The target is a DUF4168 domain-containing protein from Idiomarinaceae, possibly just one domain of it.

Target sequence: MKRTMIASLMAAMFATAPALAQQSEADQQAAAQAQMEQMANAEITDEHIEKFVVALDEIETINESFVAQLESVESQEEAQQLQIEAQREMVSAVEEAGLSVEEYNTVAYRMQSDPEIRDAVEAEREEQESDS

Starting antibody Fv, with heavy (H:) and light (L:) chains each numbered sequentially: VH: QVQLQQSDAELVKPGASVKISCKASGYSISMLKMHWVKQKPEQGLEWIGYILPISGKIKYNEKFKGKATLTADKSSSTAYMQLNSLTSEDSAVYFCKMGAGAYWGQGTTLTVSS VL: DIVMTQSQKFMSTSLGNRVSVTCKASQNVGNRLAWFQQKPGQSPKTLIYSASKRVSGVPDRFTGSGSGTDFTLTINNVQSEDLAEYFCQQNGSVPNTFGGGTKLEIK

In silico complex, binder last:
Amino acid sequence: MKRTMIASLMAAMFATAPALAQQSEADQQAAAQAQMEQMANAEITDEHIEKFVVALDEIETINESFVAQLESVESQEEAQQLQIEAQREMVSAVEEAGLSVEEYNTVAYRMQSDPEIRDAVEAEREEQESDS
Amino acid sequence: QVQLQQSDAELVKPGASVKISCKASGYSISMLKMHWVKQKPEQGLEWIGYILPISGKIKYNEKFKGKATLTADKSSSTAYMQLNSLTSEDSAVYFCKMGAGAYWGQGTTLTVSS
Amino acid sequence: DIVMTQSQKFMSTSLGNRVSVTCKASQNVGNRLAWFQQKPGQSPKTLIYSASKRVSGVPDRFTGSGSGTDFTLTINNVQSEDLAEYFCQQNGSVPNTFGGGTKLEIK
């Protein structure tokens, strides 16, 4: 189902910022490993999943608009500016849904390996769709 | 700067198929349209179509629909154009062009001959 | 299809002169017009996009103007390396279409 693929693409757009750019390569690798371990072990609640689905629906809309705008882009600089703007909108959508970017990325990361999380997200998407 | 390197010239028989490649070097760019253009000797330029690799969206000139098939591989930054059921009318130089065309490939000469 | 007409197939000039290459679209294309230079045996090179935006590295003696249906590429202070064929192309409507070209000769 393309929903899983879309969620993975959105997580890739929130890929870790290089907050460690002034550290050695070994230190940067250790920090990335620690972050992945934190996400692997984090508690994910029903509230996290409800908010994640709200954010994901808006992020999908933002991504569709971004891709459509690329059809009229002529230069690499224009494409990069649109990408930066879309990323800002996605961060805003996550925060307006009531999640930090870290919390959003944690759910997206766990969906890759945890079928219970994938099933919970899918069930929540169906519930929110029927309530609208 | 981005450079577009196209595959080598082809000499083929009528009825064959050929797949021309266009590799972008220097960057792994998926957010710009890759266009394909045909030029026959002493004739004008014809636009074949484009692919936008990030979405996979493709637009063809109707004249080339069924003749040309556009694909792209984002991981290798390579676009492809396959030409099917070749005839002598397909003999031409084929160019790839990225975006506004600041980046053109060097051209691939296709000769279809008995 | 939008027909792009370059009414002058050949133009001849002297070094240092100003020349204008014209291009007319059969329908309004807004500013969705590009100009290309092609020398014999070479791939095209884009000079101008979006009617008037110069590609980085293109000399400022090349300027594009016009909108809608009437477009002009102006070459000021023509140099010997400007000996080439010049094409316009619209990219506001599918299929994108090219003009027939204008060959610039330098006496």

Every structure and binding outcome here is a prediction, and nothing has been measured.

## Round 1: An aromatic in CDR-H1

What does H:L32Y + H:A102D do to the starting design? H:L32 rests against target S75 and Q76, while H:A102, in CDR-H3, has no stable contact.

The pair is predicted to improve binding and becomes the current lead. H:Y32 lies against target Q76 and A79 and hydrogen-bonds to Q80, while H:D102 stays out of contact. Target E74 gains a salt bridge from H:K33 and a hydrogen bond from H:H35, but loses its packing with L:Y49. Tyrosine's reach and hydroxyl plausibly help, though neither replacement is tested alone.

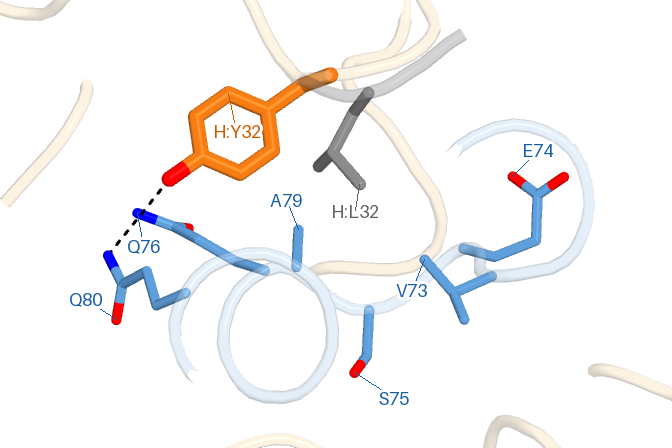
H:L32Y beside target S75, Q76, A79 and Q80, with the old side chain in gray, the new one in orange and target residues in blue. These views use one predicted model apiece and draw its polar contacts as dashes; the text counts only contacts that most of the models share.

## Round 2: Leucine and glycine

How does H:S55L + H:A100G fare? H:S55, in CDR-H2, only grazes target V67. H:A100, in CDR-H3, sits against target E74 and shares a backbone hydrogen bond with it.

Computed binding goes down sharply, and no reliable bound structure emerges. Leucine may crowd V67, or glycine may loosen the loop that holds E74, but the two effects cannot be separated.

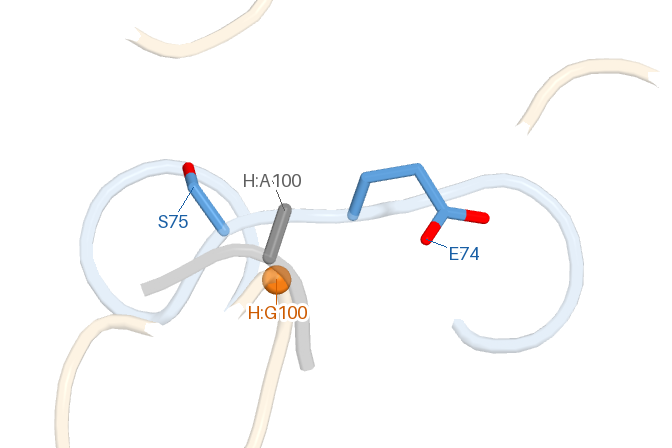
H:A100G with target E74 and S75.

## Round 3: Rings in CDR-H3

What about H:A100Y + H:Y103F? The first replaces that same alanine against target E74, and the second removes the hydroxyl from a tyrosine that leans on target Q76.

This variant underperforms badly in silico, and its placement on the target is uncertain. A ring may not fit where alanine sits so close to the target backbone, although the missing hydroxyl could also matter.

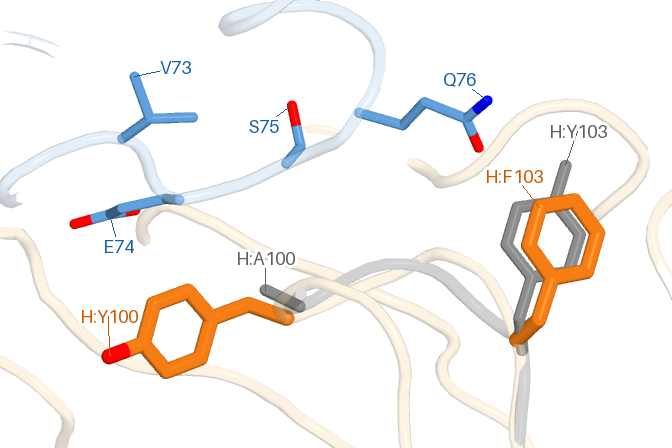
H:A100Y + H:Y103F with target V73, E74, S75 and Q76.

## Round 4: Methionine to serine

What happens with H:M31S? In the current lead, this CDR-H1 methionine touches target F66, L70, A79, Q80 and Q83.

The replacement is computed to be strongly unfavorable, leaving no dependable model of the complex. Methionine's long, flexible side chain probably fills a partly hydrophobic patch that a short, polar serine cannot cover.

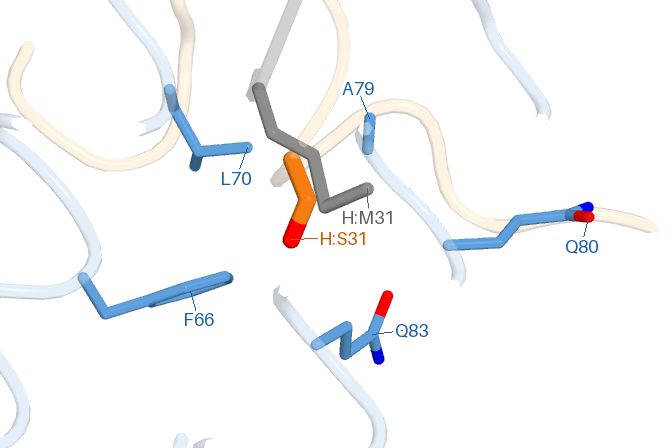
H:M31S among target F66, L70, A79, Q80 and Q83.

## Round 5: Phenylalanine and tryptophan

Where does H:Y27F + H:I54W take the design? H:Y27, in CDR-H1, hydrogen-bonds to target Q76 and Q80. H:I54, in CDR-H2, nestles against target V67 and L70.

Computed binding goes up, and both replacements join the current lead. H:F27 has no lasting contact, but H:W54 spreads across target L9, A12, M13, F66 and L70 and hydrogen-bonds to N63. H:S55 now packs against target V67, H:A100 reaches S75, and H:G101 forms a backbone hydrogen bond with E74. The bonds that H:Y32, H:K33 and H:H35 gained in round 1 disappear.

Tryptophan's broad ring and NH group suit a greasy surface with a polar rim, but the gain belongs to the pair.

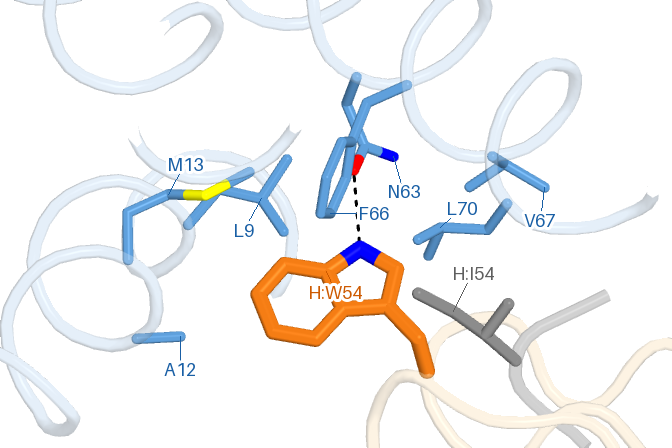
H:I54W among target L9, A12, M13, N63, F66, V67 and L70.

## Round 6: Lysine to serine

What is the effect of H:K57S? This CDR-H2 lysine lies along target E71 and forms a salt bridge with it.

The serine variant outperforms in silico and takes over as the current lead. H:S57 hydrogen-bonds to E71, H:Y50 now both bonds to and packs against it, and H:L52 touches it too. Removing the long lysine seems to let its neighbors close in, which may be worth more than one salt bridge.

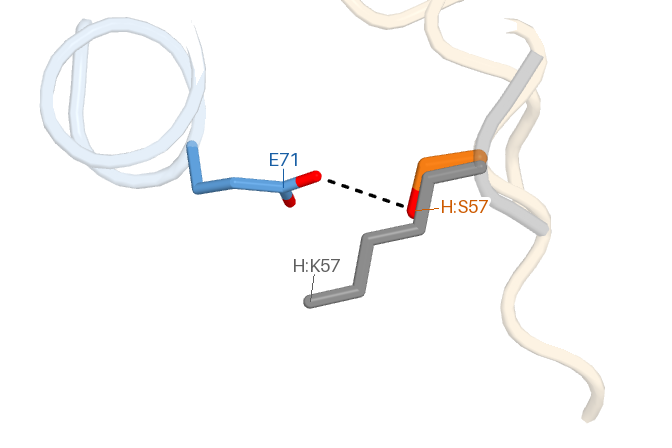
H:K57S next to target E71.

## Round 7: Polar light-chain residues

How does the design respond to L:R32N + L:S50T? L:R32, in CDR-L1, packs against target S72 and E74, hydrogen-bonding to the backbone of the former and salt-bridging to the latter. L:S50, in CDR-L2, also hydrogen-bonds to E74.

Together they are predicted to impair binding severely, and the binding mode becomes unclear. Asparagine lacks arginine's reach and charge, a likely cost beside a glutamate, though threonine's extra methyl may contribute.

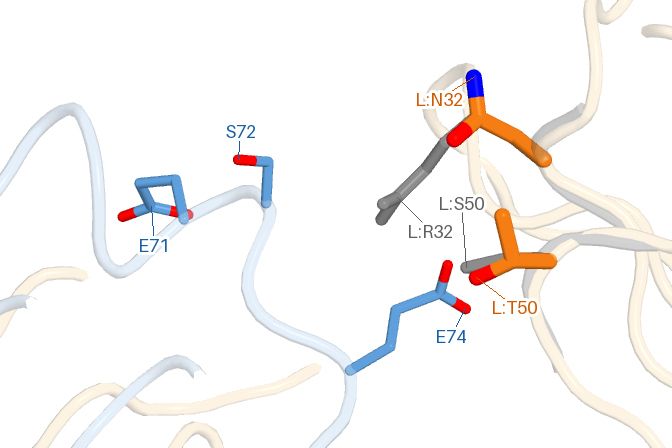
L:R32N + L:S50T overlaid on the earlier pose, with target E71, S72 and E74.

## Round 8: Alanine to leucine

What does H:A100L do by itself? The alanine now touches both target E74 and S75.

Computed binding falls steeply, with no trustworthy pose to inspect. Glycine and tyrosine here also fared poorly, albeit alongside other replacements. One reading fits all three: the site wants a methyl group and has room for little more.

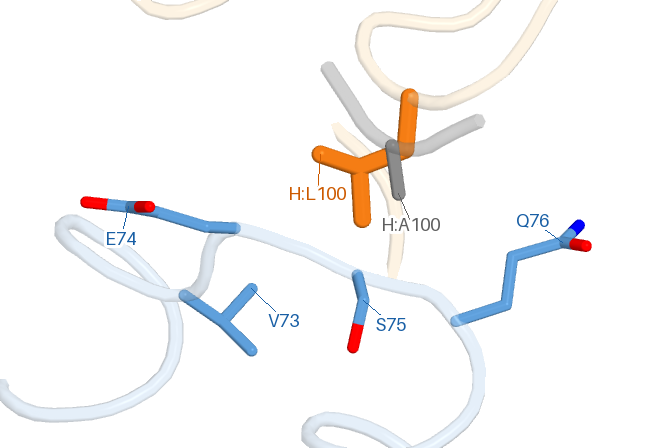
H:A100L with target V73, E74, S75 and Q76.

## Round 9: Arginine and threonine

What comes of H:Y50R + H:S55T in CDR-H2? H:Y50 packs against and hydrogen-bonds to target E71, and H:S55 sits against target V67.

The combination is computed to be highly unfavorable, and the antibody finds no convincing position. Arginine complements E71 in charge but may not reproduce the ring's fit, while branched threonine may crowd V67. Either could be responsible.

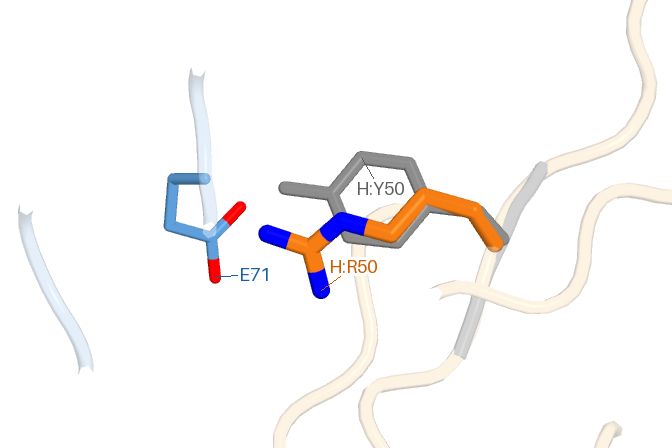
H:Y50R overlaid on the earlier pose, beside target E71.

## Round 10: Isoleucine and histidine

How does H:W54I + L:Y49H compare? H:W54 currently covers target A12, M13, F66 and L70 and bonds to N63. L:Y49, a framework residue, touches target E74 and S75.

Computed binding is essentially unchanged, so the current lead stays. H:I54 returns to target V67 and L70, and L:H49 keeps only S75. H:K33 regains its salt bridge to target E74 and H:M31 picks up Q80, while the contacts of H:M31 with F66, H:S55 with V67 and L:R32 with S72 lapse. These shifts may cancel out, and they caution against treating tryptophan as essential.

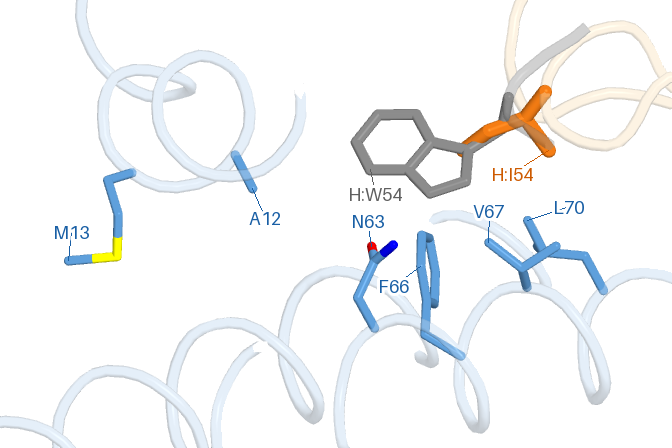
H:W54I among target A12, M13, N63, F66, V67 and L70.

## Round 11: A charge in CDR-H2

What follows from H:S55D alone? The serine's only partner is target V67.

Aspartate is predicted to impair binding greatly, and the complex cannot be modelled with confidence. A charge beside valine is probably costly. Leucine, threonine and aspartate are all bigger than serine, so limited space could explain all three results, though only this one is isolated.

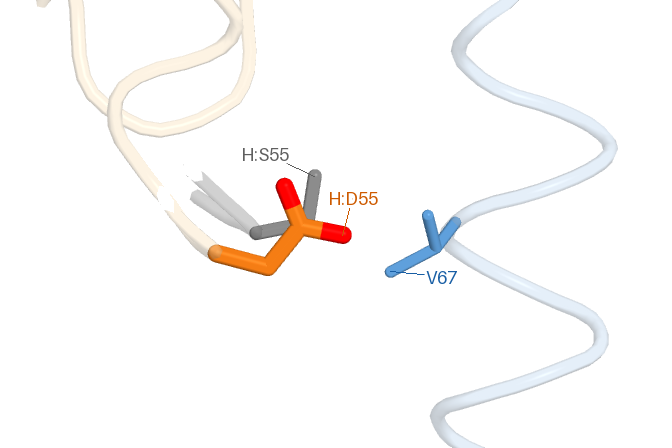
H:S55D overlaid on the earlier pose, beside target V67.

## Round 12: Arginine to tyrosine

What does L:R32Y change? It replaces the arginine that grips the backbone of target S72 and the carboxylate of E74.

This design underperforms by a wide margin in silico. L:Y32 merely brushes those residues, with neither polar bond, and H:W54 loses target A12. Tyrosine, like the asparagine of round 7, is uncharged, which suggests that this site needs arginine's positive, hydrogen-bonding tip.

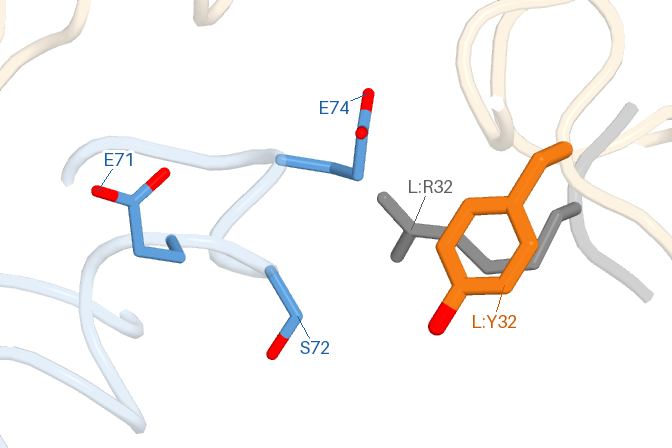
L:R32Y with target E71, S72 and E74.

## Round 13: Two neighbors of E71

How about H:Y50L + H:S57D? Both old residues hydrogen-bond to target E71, and the tyrosine also packs against it.

Computed binding drops substantially, and neither new residue keeps a consistent contact. H:K59 forms a salt bridge with target E71 and H:W54 gains V67, but H:W54 loses A12 and M13, and H:L52 loses L70. Leucine cannot donate a hydrogen bond and aspartate probably repels the glutamate, so both may share the blame.

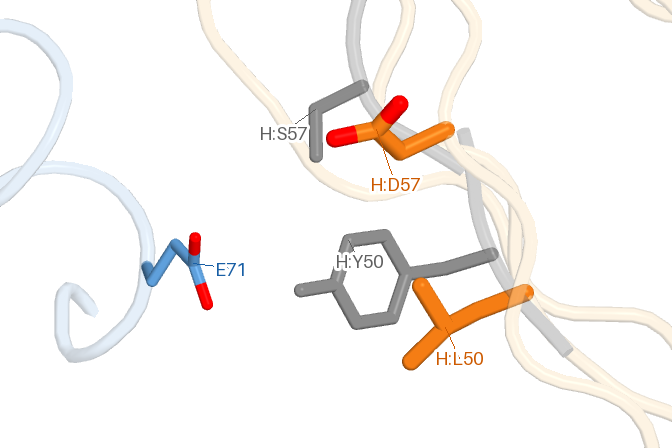
H:Y50L + H:S57D around target E71.

## Round 14: Methionine to tyrosine

What is the result of H:M98Y? This methionine, at the base of CDR-H3, lies against target Q76.

The change is computed to be very unfavorable and yields no well-defined complex. A rigid ring may not fit where methionine can bend, but that single contact does not explain the size of the loss.

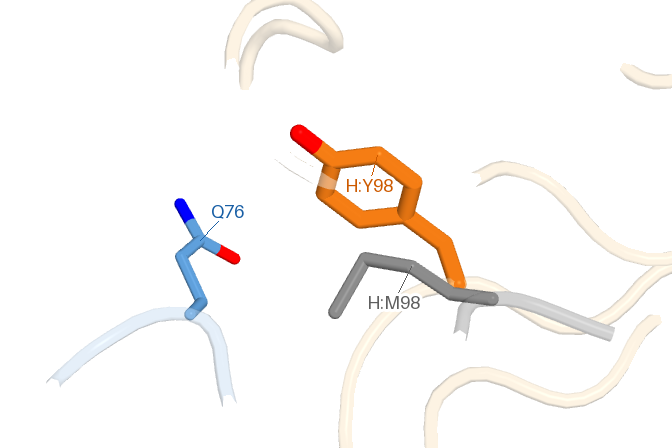
H:M98Y next to target Q76.

## Round 15: A framework proline

What does L:Y49P do? The tyrosine rests on target E74 and S75, just ahead of CDR-L2.

Proline is predicted to impair binding heavily, leaving the docking unresolved. Histidine was tolerated here in round 10, alongside another replacement. Proline offers no aromatic ring and may distort the backbone that positions L:S50 against target E74.

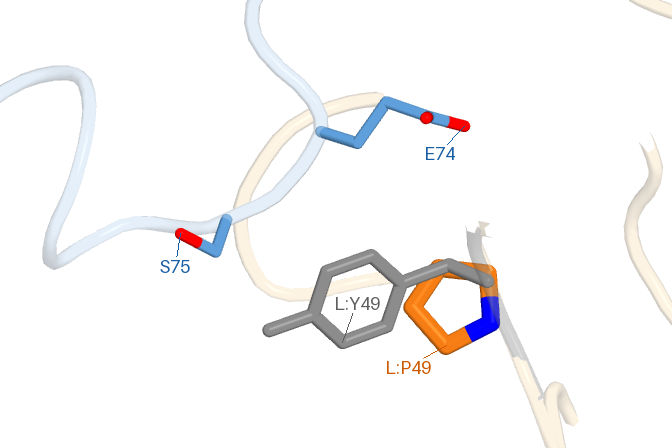
L:Y49P overlaid on the earlier pose, with target E74 and S75.

## What this target wants

The best design is the one from round 6, carrying H:Y27F + H:L32Y + H:I54W + H:K57S + H:A102D. It far outperforms the starting design in silico, although its predicted interface is only moderately confident.

Final sequence: VH: QVQLQQSDAELVKPGASVKISCKASGFSISMYKMHWVKQKPEQGLEWIGYILPWSGSIKYNEKFKGKATLTADKSSSTAYMQLNSLTSEDSAVYFCKMGAGDYWGQGTTLTVSS VL: DIVMTQSQKFMSTSLGNRVSVTCKASQNVGNRLAWFQQKPGQSPKTLIYSASKRVSGVPDRFTGSGSGTDFTLTINNVQSEDLAEYFCQQNGSVPNTFGGGTKLEIK

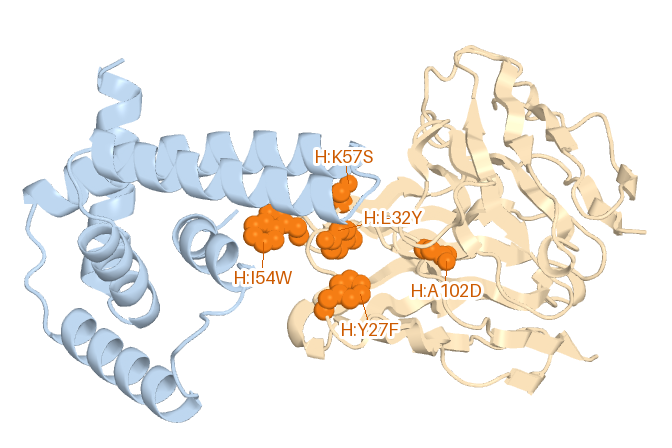
The whole final complex, with the target in pale blue, the binder in pale orange and side chains that differ from the start as orange spheres.

On the hydrophobic patch around target F66 and L70, the predictions favor nonpolar bulk: methionine at H:31, leucine retained at H:52, and tryptophan at H:54, where isoleucine may also serve. Target Q76 is met by H:Y32, H:M98 and H:Y103.

The two target glutamates call for different chemistry. At E71, the predictions favor neutral hydrogen-bond donors, H:Y50 and H:S57, with H:K33 bonding to the backbone. At E74, they favor the positive charge of L:R32, supported by L:S50, L:N91 and the backbone of H:G101.

They also favor keeping H:S55 and H:A100 as they are, small and close to the target. The changes they argue against are shrinking H:M31, neutralizing L:R32, adding bulk at H:100, and placing an acid at H:55, a tyrosine at H:98 or a proline at L:49. An acid beside target E71 also looks unwise, though it is tested only as part of a pair.